Designing a minibinder against gamma-glutamylcyclotransferase

The target is gamma-glutamylcyclotransferase from Culicomorpha.

Target sequence: MTMATETFYYFAYGSNLLAKRIHIQNPTAVRKGYGYLEDYSLDFFHYAARWRGAPATIVEQRGKKVWGAIWEIDNSNLADLDRQEGVHNSVYKALKLPVVMPNGTAMDCRVYQLVTSPYCLAPDAEDRPYERQPSKTYMNIIINGAKETGLPDDYITLLKRIKHNGNTGDPQLSLELEKPIDEL

Starting binder: MTLAELLKDPEHSDEAYSALFYLFDSTADENGFDEEEKEAYKEELYRKFGVSAEEFEREMKFSEMLDNAN

Here is the predicted structure of the unmutated complex.
């Protein structure tokens, strides 16, 4: 048995919702479906200078859902994904969580969560502090990835209500994703 | 919670330094600060909020690790 015949499933709820984004560091990723994490809420914390805003995380919150894409990835890219998520530096930690698919069944997926969780804010809270806001570029990537994945319309509407700081990502990021910075 | 409130609450230390760095970097970028201006602004923030330069530098390094994340 070779490593090339073995894969794992990864659940993405942030910028890796978008295929051209995830393929930068994870070229073997194939979208296999979508689903949600039960009893988690999407939130934002810290500051990623490249995005110029707070990156996404998940926070345990009874009764909430986080929708995302299910990617199948070759085991040969596992180290690259962990490196991207900063696992060895305790930036994000890897979890194995059940993702509920539209047919009602669950699939155990690798999911990344910030090691330090903030106090919980609803994703679309109108009083979300500036210092907890994602950038405009980051949200555009998440929303476009959500549309590409076919996530529910009411979830995409929620994403569009998330307060962002208006910042565009650095111009290099826009070129890498083949979108004009003004549209992000 | 406001930045001032977070900085006064020892149980929110990570949030406080994250918010302070967020404020610093976004303001420096928005105003096109050179390195001397950045250093002056850092010193102003340290004095105004009574915060650790060591903790601020740690948050800056942490932010660099987030550039490709999630």
């Amino acid at each position: 048995m070779t490593m090339a015949t073995e894969t794992f499933y990864y659940f993405a709820y942030g910028s890796n919702l978008l295929a051209k984004r995830i393929h930068i560091q994870n070229p073997t990723a194939v979208r296999k479906g979508y689903g949600y994490l039960e009893d988690y809420s999407l939130d934002f914390f810290h500051y990623a200078a490249r995005w110029r805003g707070a990156p996404a995380t998940i926070v345990e919150q009874r009764g909430k859902k986080v929708w995302g894409a299910i990617w199948e990835i070759d085991n040969s890219n596992l180290a690259d994904l962990d490196r991207q998520e900063g696992v060895h530096n305790s930036v994000y930690k890897a979890l194995k969580l059940p993702v509920v698919m539209p047919n009602g069944t669950a699939m155990d997926c690798r999911v990344y969560q910030l090691v330090t969780s903030p106090y919980c804010l609803a994703p679309d809270a109108e009083d979300r502090p500036y210092e907890r806001q994602p950038s405009k570029t980051y949200m555009n990537i998440i929303i476009n990835g959500a549309k590409e994945t076919g996530l529910p319309d009411d979830y995409i509407t929620l994403l569009k209500r998330i307060k962002h700081n208006g910042n565009t990502g650095d111009p290099q990021l826009s070129l890498e994703l083949e979108k004009p910075i003004d549209e992000l | 919670m406001t930045l001032a409130e977070l900085l006064k609450d020892p149980e929110h230390s990570d949030e406080a330094y994250s918010a302070l760095f967020y404020l610093f970097d976004s303001t420096a970028d928005e105003n096109g600060f050179d390195e001397e201006e950045k250093e002056a602004y850092k010193e102003e923030l340290y004095r105004k909020f009574g915060v650790s330069a060591e903790e601020f530098e740690r948050e800056m390094k942490f932010s660099e690790m987030l550039d490709n994340a999630n």

Every structure and outcome here was computed, and none was measured at the bench.

Mutant 1. Isoleucine in place of Met65, in the binder's fourth helix, was predicted to impair binding. Methionine had rested against the target's Asn89 and Val91, and isoleucine reached the same residues, so the contacts alone did not explain the loss. Possibly the flexible methionine fitted this surface better than a side chain that branches close to the backbone and is less at home in a helix. The starting binder remained the best design so far.

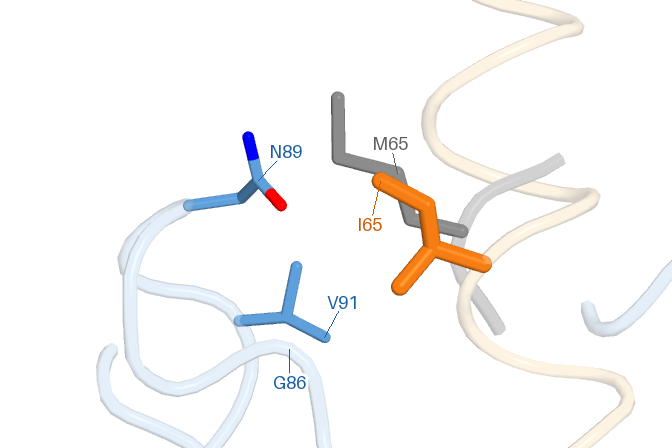
Isoleucine in place of Met65 near the target's Gly86, Asn89 and Val91, with the old side chain gray, the new one orange and target residues blue. Each close-up shows one of several predicted models, with close polar atoms joined by dashes; only those that persist from model to model count as bonds in the text.

Mutant 2. Asparagine in place of Tyr22, in the second helix, was predicted to be tolerated, with little change either way. The tyrosine had lain against the target's Tyr47, Gly53, Tyr130 and Glu131, and had hydrogen-bonded to Asn165 and the backbone of Tyr130 and Gln133. Asparagine kept only the contact with Tyr47. Elsewhere, the binder's Ser18 settled against His46 and its Phe21 against Ala49, while its Glu15 came close to the like-charged Glu131. Either the new packing made up the difference or the tyrosine's many contacts were worth less than they appeared. The swap was not kept.

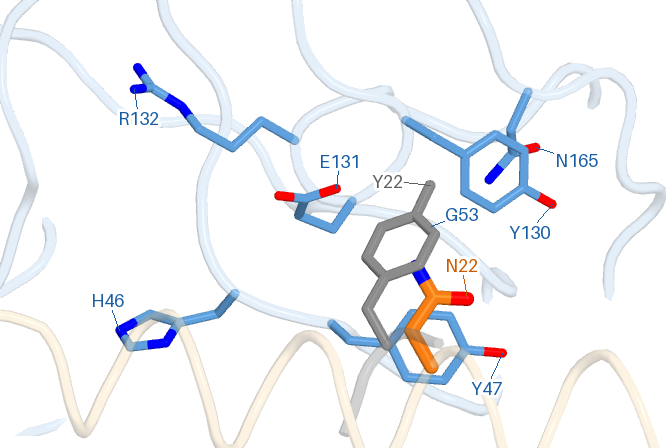
Asparagine in place of Tyr22, with target residues including Tyr47, Tyr130, Glu131 and Asn165.

Mutant 3. With leucine in place of Phe21, also in the second helix, the modelled interaction got stronger. Both side chains leaned on the target's Tyr47, and the new contacts appeared at other positions: the binder's Tyr22 now touched and hydrogen-bonded to Asn167, and its Ser63 lay against Tyr47. Leucine is hydrophobic but smaller than phenylalanine, which may have let the neighboring helices settle more comfortably around the target's ring. This mutant became the best design so far.

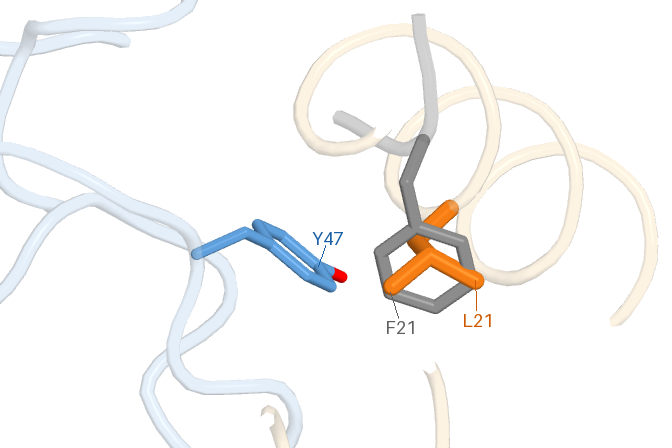
Leucine in place of Phe21, beside the target's Tyr47.

Mutant 4. Glycine in place of Ser63, in the fourth helix, was computed to be unfavorable. Serine had hydrogen-bonded to the target's backbone at Tyr47 and Ala49 and had also nestled against Tyr47, whereas glycine only grazed the stretch from Tyr47 to Ala49. Losing the hydroxyl probably left that backbone without a well-placed partner, and glycine also tends to loosen a helix. Ser63 stayed.

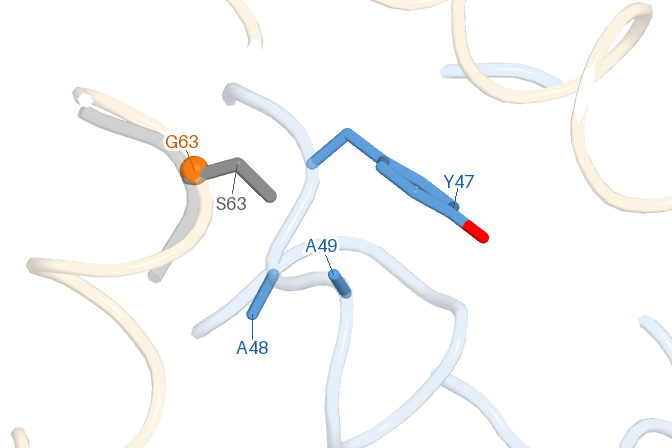
Glycine in place of Ser63, with the target's Tyr47, Ala48 and Ala49.

Mutant 5. Lysine in place of Asp29, in the second helix, weakened the modelled interaction. Aspartate had formed a salt bridge with the target's Arg52, and lysine put a positive charge next to that arginine instead. The binder's Asp25 also stopped packing against Arg52, and its Ser63 against Tyr47. Turning an attraction into a repulsion was the likeliest cause, and the swap was dropped.

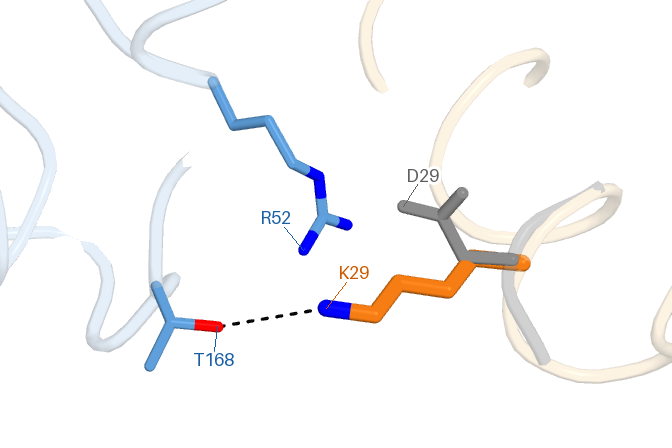
Lysine in place of Asp29, near the target's Arg52 and Thr168.

Mutant 6. Tyrosine in place of Asp14, in the second helix, was predicted to be damaging. Aspartate had sat against the target's Phe45 and His46, and the larger ring kept both contacts while reaching Thr116 too. Farther along the helix, however, the binder's Asp25 lost its packing and its salt bridge with Arg52. The added bulk may have nudged the helix, gaining a little surface at one end at the cost of a charge pair toward the other. The best design so far kept Asp14.

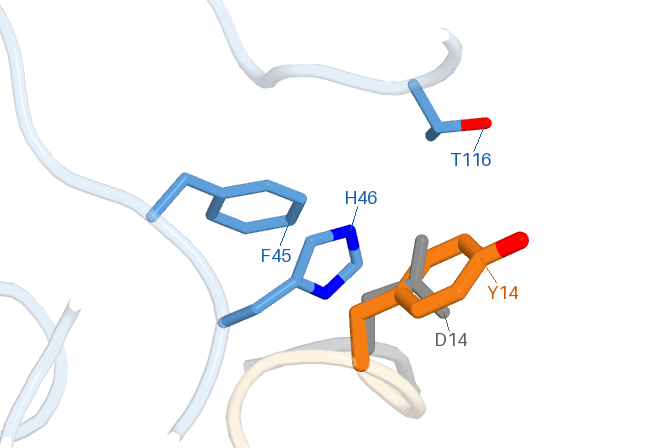
Tyrosine in place of Asp14, with the target's Phe45, His46 and Thr116.

Mutant 7. Alanine in place of Ser18, one turn along the same helix, was predicted to impair binding. In the best design so far, this serine had only brushed the target's His46, Tyr47 and Glu131, while alanine made firmer contact with His46, so the contacts gave no clear reason for the setback. The serine had hydrogen-bonded to the backbone of His46 in the starting model, which hinted that a hydroxyl might be useful here even without a steady partner. The serine was retained.

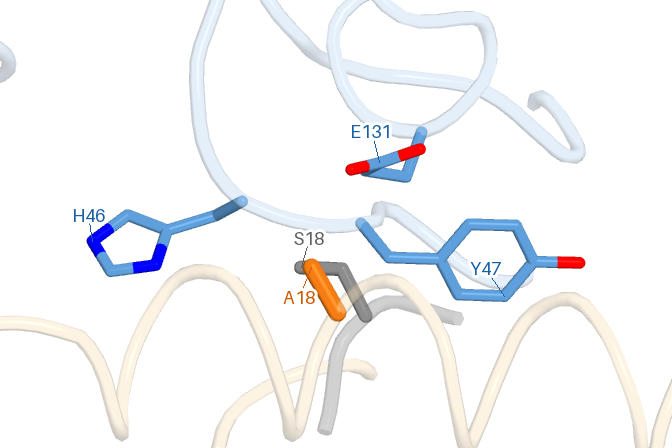
Alanine in place of Ser18, among the target's His46, Tyr47 and Glu131.

Mutant 8. Serine in place of Asp67, in the fourth helix, was computed to be favorable. It preserved the aspartate's interactions: hydrogen bonds to the backbone of the target's Ala49 and Arg50, packing against Arg50, and a bond from its own backbone to Trp51. Elsewhere, the binder's Ser18 gained a hydrogen bond to the backbone of Tyr47, and its Asn68 lost one to Gln25. A negative charge was apparently unnecessary here despite the nearby arginine. One possible reason for the gain is that a small neutral hydroxyl costs less to pull out of water than a carboxylate. Ser67 joined Leu21 in the best design so far.

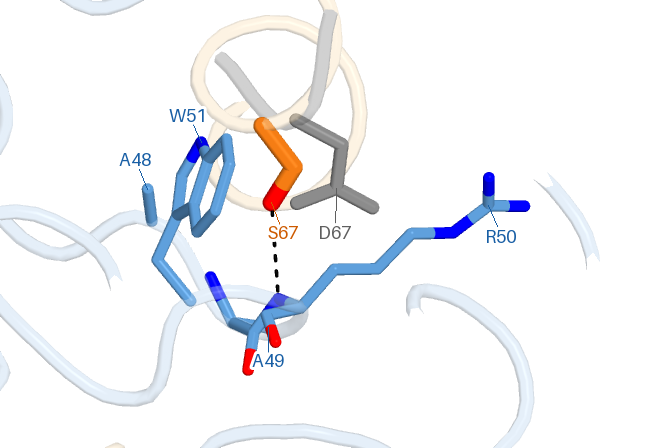
Serine in place of Asp67, with the target's Ala48, Ala49, Arg50 and Trp51.

Mutant 9. Phenylalanine in place of Tyr22 left predicted binding about where it was. The ring still lay against the target's Tyr47 and Tyr130, and without the hydroxyl it touched Asn167 instead of hydrogen-bonding to it. The binder's Glu15 also gave up a salt bridge with Arg132, and its Ser18 the bond to the backbone of Tyr47. Together with the earlier asparagine, this suggested that neither the hydroxyl nor the ring was essential at position 22. The tyrosine stayed.

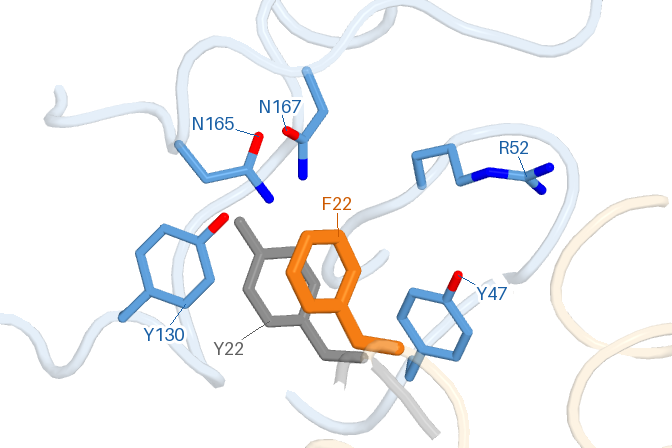
Phenylalanine in place of Tyr22, with target residues including Tyr47, Tyr130 and Asn167.

Mutant 10. With phenylalanine in place of Leu66, in the fourth helix, the modelled interaction got much weaker. Leucine had occupied a pocket lined by the target's His46, Ala48, Pro55 and Val91. Phenylalanine touched all of these and also reached Tyr92 and Leu114, while the binder's Asn68 picked up contacts with Gln25 and Gln84. But the binder's Ser18 and Ser63 both lost their hydrogen bonds to the backbone of Tyr47, and its Asp14 came away from His46. The ring was probably too big for the pocket and pried the neighboring contacts apart. Leu66 was retained.

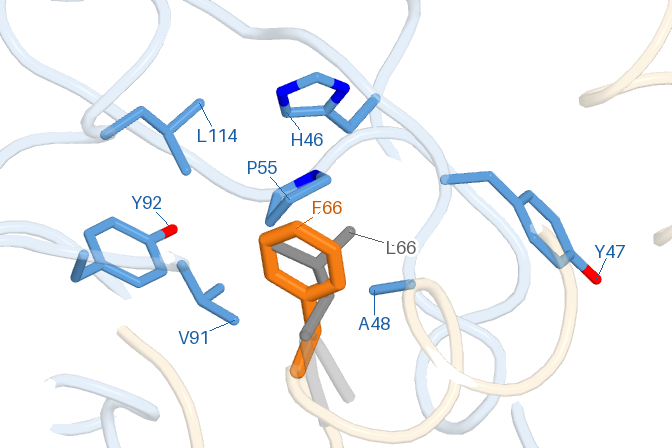
Phenylalanine in place of Leu66, with target residues including His46, Ala48, Pro55, Val91, Tyr92 and Leu114.

Mutant 11. Isoleucine in place of Ser63 was predicted to be severely damaging. Serine had hydrogen-bonded to the target's backbone at Tyr47 and Ala49, but the mutant could not be placed reliably on the target, so there were no new contacts to interpret. Isoleucine has no hydroxyl, and its branched bulk probably had no room so near the target's main chain. The swap was discarded.

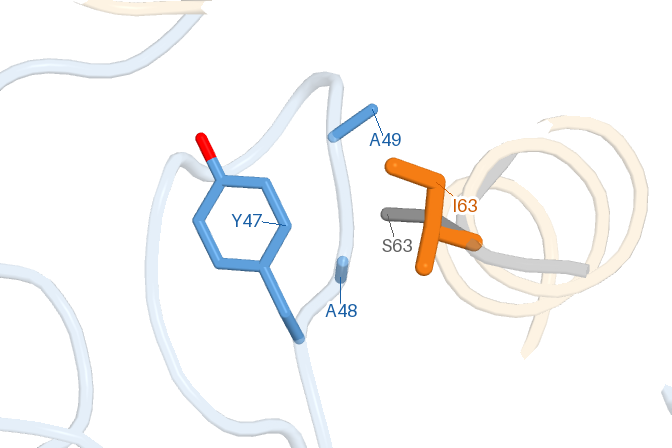
Isoleucine in place of Ser63, with the target's Tyr47, Ala48 and Ala49.

Mutant 12. Aspartate in place of Asn70, the binder's C-terminal residue, was computed to be roughly neutral. Asparagine had packed against and hydrogen-bonded to the target's Tyr13 and Tyr92, with another bond to the backbone of Ala56. Aspartate instead bonded to the backbone from Tyr13 through Asn16 and lay against Gly14 and Asn16, a reasonable home for a carboxylate, since exposed backbone NH groups can cradle a negative charge. The residue's own backbone stayed bonded to Ser15, Glu85 and Tyr138, and the binder's Ala69 gained backbone bonds to Arg21 and Gln84. One polar network seemed to substitute for another, and Asn70 stayed.

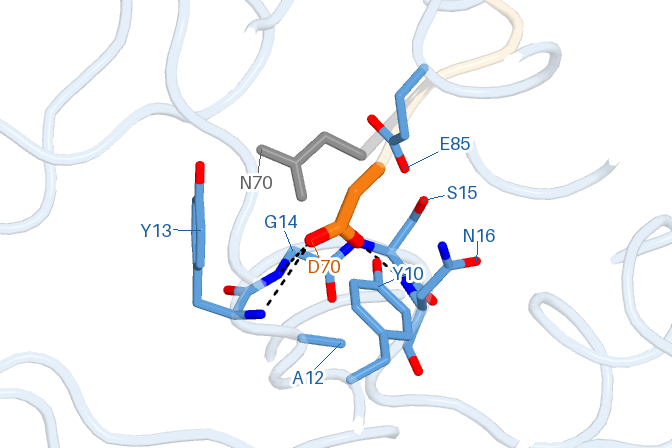
Aspartate in place of Asn70, with target residues including Tyr13, Gly14, Ser15, Asn16 and Glu85.

Mutant 13. Leucine in place of Ala19, in the second helix, was predicted to improve binding. Alanine had scarcely reached the target's Glu131, whereas leucine rested against it. Although glutamate is charged at its tip, its carbon stem offers a surface for a hydrophobic neighbor, and filling that gap plausibly explained the gain. It came despite the binder's Glu15 losing its salt bridge with Arg132 and its Ser18 losing the bond to the backbone of Tyr47. Leu19 was carried forward with Leu21 and Ser67.

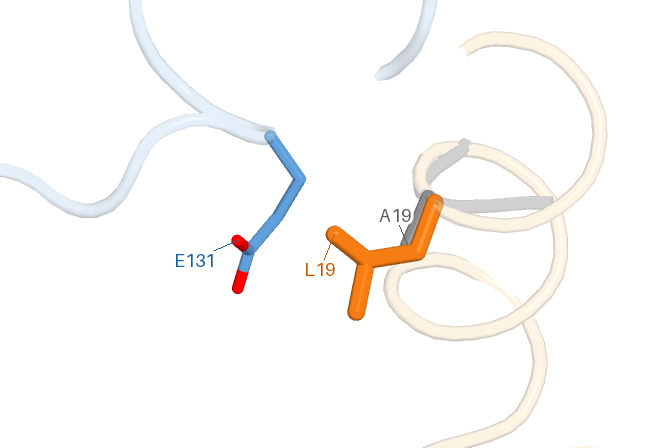
Leucine in place of Ala19, beside the target's Glu131.

Mutant 14. Tryptophan in place of Ser63 was computed to be strongly unfavorable. Where serine had bonded to the target's backbone at Tyr47 and Ala49, the mutant yielded no trustworthy binding arrangement. Glycine, isoleucine and tryptophan had now all fared worse, the bulky ones far more so, suggesting a tight space that suited a small hydrogen-bonding side chain. The best design so far was unchanged.

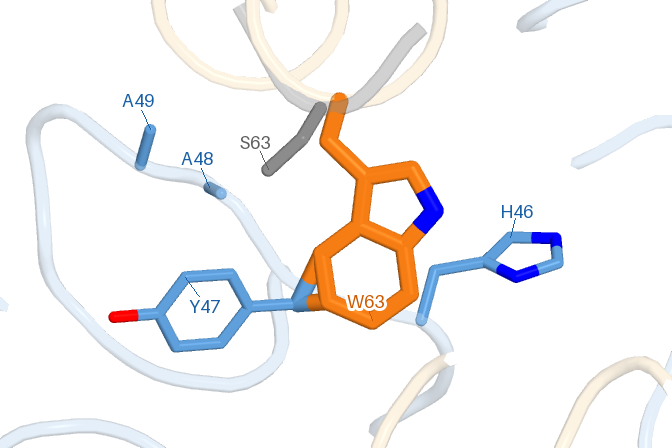
Tryptophan in place of Ser63, with the target's His46, Tyr47, Ala48 and Ala49.

Mutant 15. Alanine in place of Ser26, in the second helix, made no real difference to the modelled interaction. Neither residue had a lasting contact with the target, so this hydroxyl apparently had no interface role to lose. The swap was not adopted.

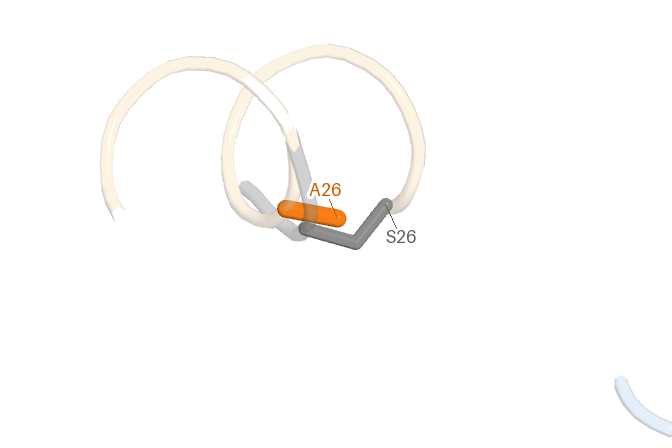
Alanine in place of Ser26, with no target residue close enough to be drawn.

Mutant 16. Lysine in place of Leu6, in the first helix, was predicted to be tolerated, without a clear gain or loss. The position made no consistent contact with the target before or after, which probably explained why trading a hydrophobic side chain for a charged one mattered so little. Leu6 stayed.

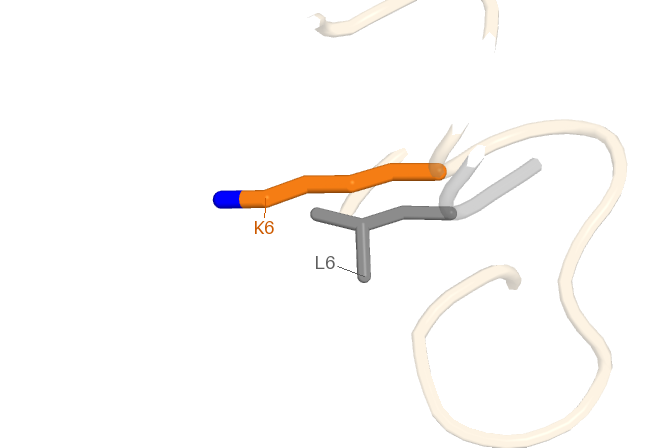
Lysine in place of Leu6, with no target residue near enough to appear.

The best design overall was mutant 13, with leucine in place of Ala19, leucine in place of Phe21 and serine in place of Asp67. It was predicted to bind far better than the starting design, and its interface was modelled with confidence.

Final binder: MTLAELLKDPEHSDEAYSLLLYLFDSTADENGFDEEEKEAYKEELYRKFGVSAEEFEREMKFSEMLSNAN

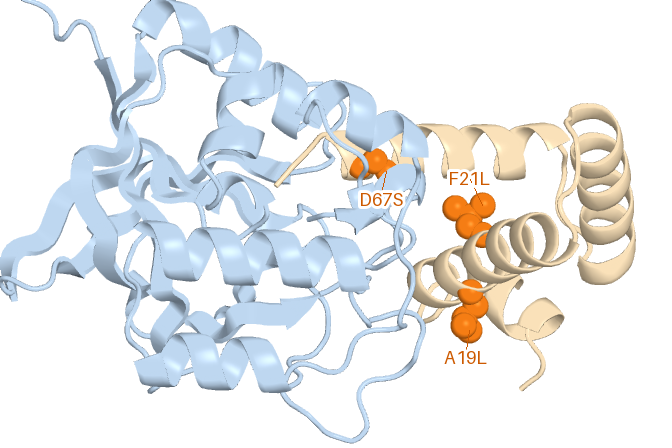
The whole final complex, with the target pale blue, the binder pale orange and the side chains that differ from the start as orange spheres.

The predictions favored a binder that gripped the target's stretch from Phe45 to Arg52 between its second and fourth helices. On the fourth helix, they favored small hydroxyl side chains at 63 and 67 to meet the target's backbone, leucine at 66 for the pocket of His46, Ala48, Pro55 and Val91, and methionine over isoleucine at 65. The binder's Phe62, Glu64, Asn68 and Ala69 also made contacts but were never varied. At the tip, either asparagine or aspartate suited the polar site around the target's Ser15.

On the second helix, the predictions favored leucine at 21 against the target's Tyr47 and at 19 against Glu131, along with serine at 18 and aspartate at 14. Aspartate at 29 faced Arg52 together with the binder's untested Asp25. Position 22 accepted quite different side chains, and the swaps at 6 and 26 hardly mattered. The changes computed to be most damaging were bulk at 63 and an aromatic ring at 66. The predictions also argued against a positive charge facing Arg52, tyrosine at 14 and removing the hydroxyl at 18 or 63. Touching more of the target was predicted to help only where there seemed to be room for it.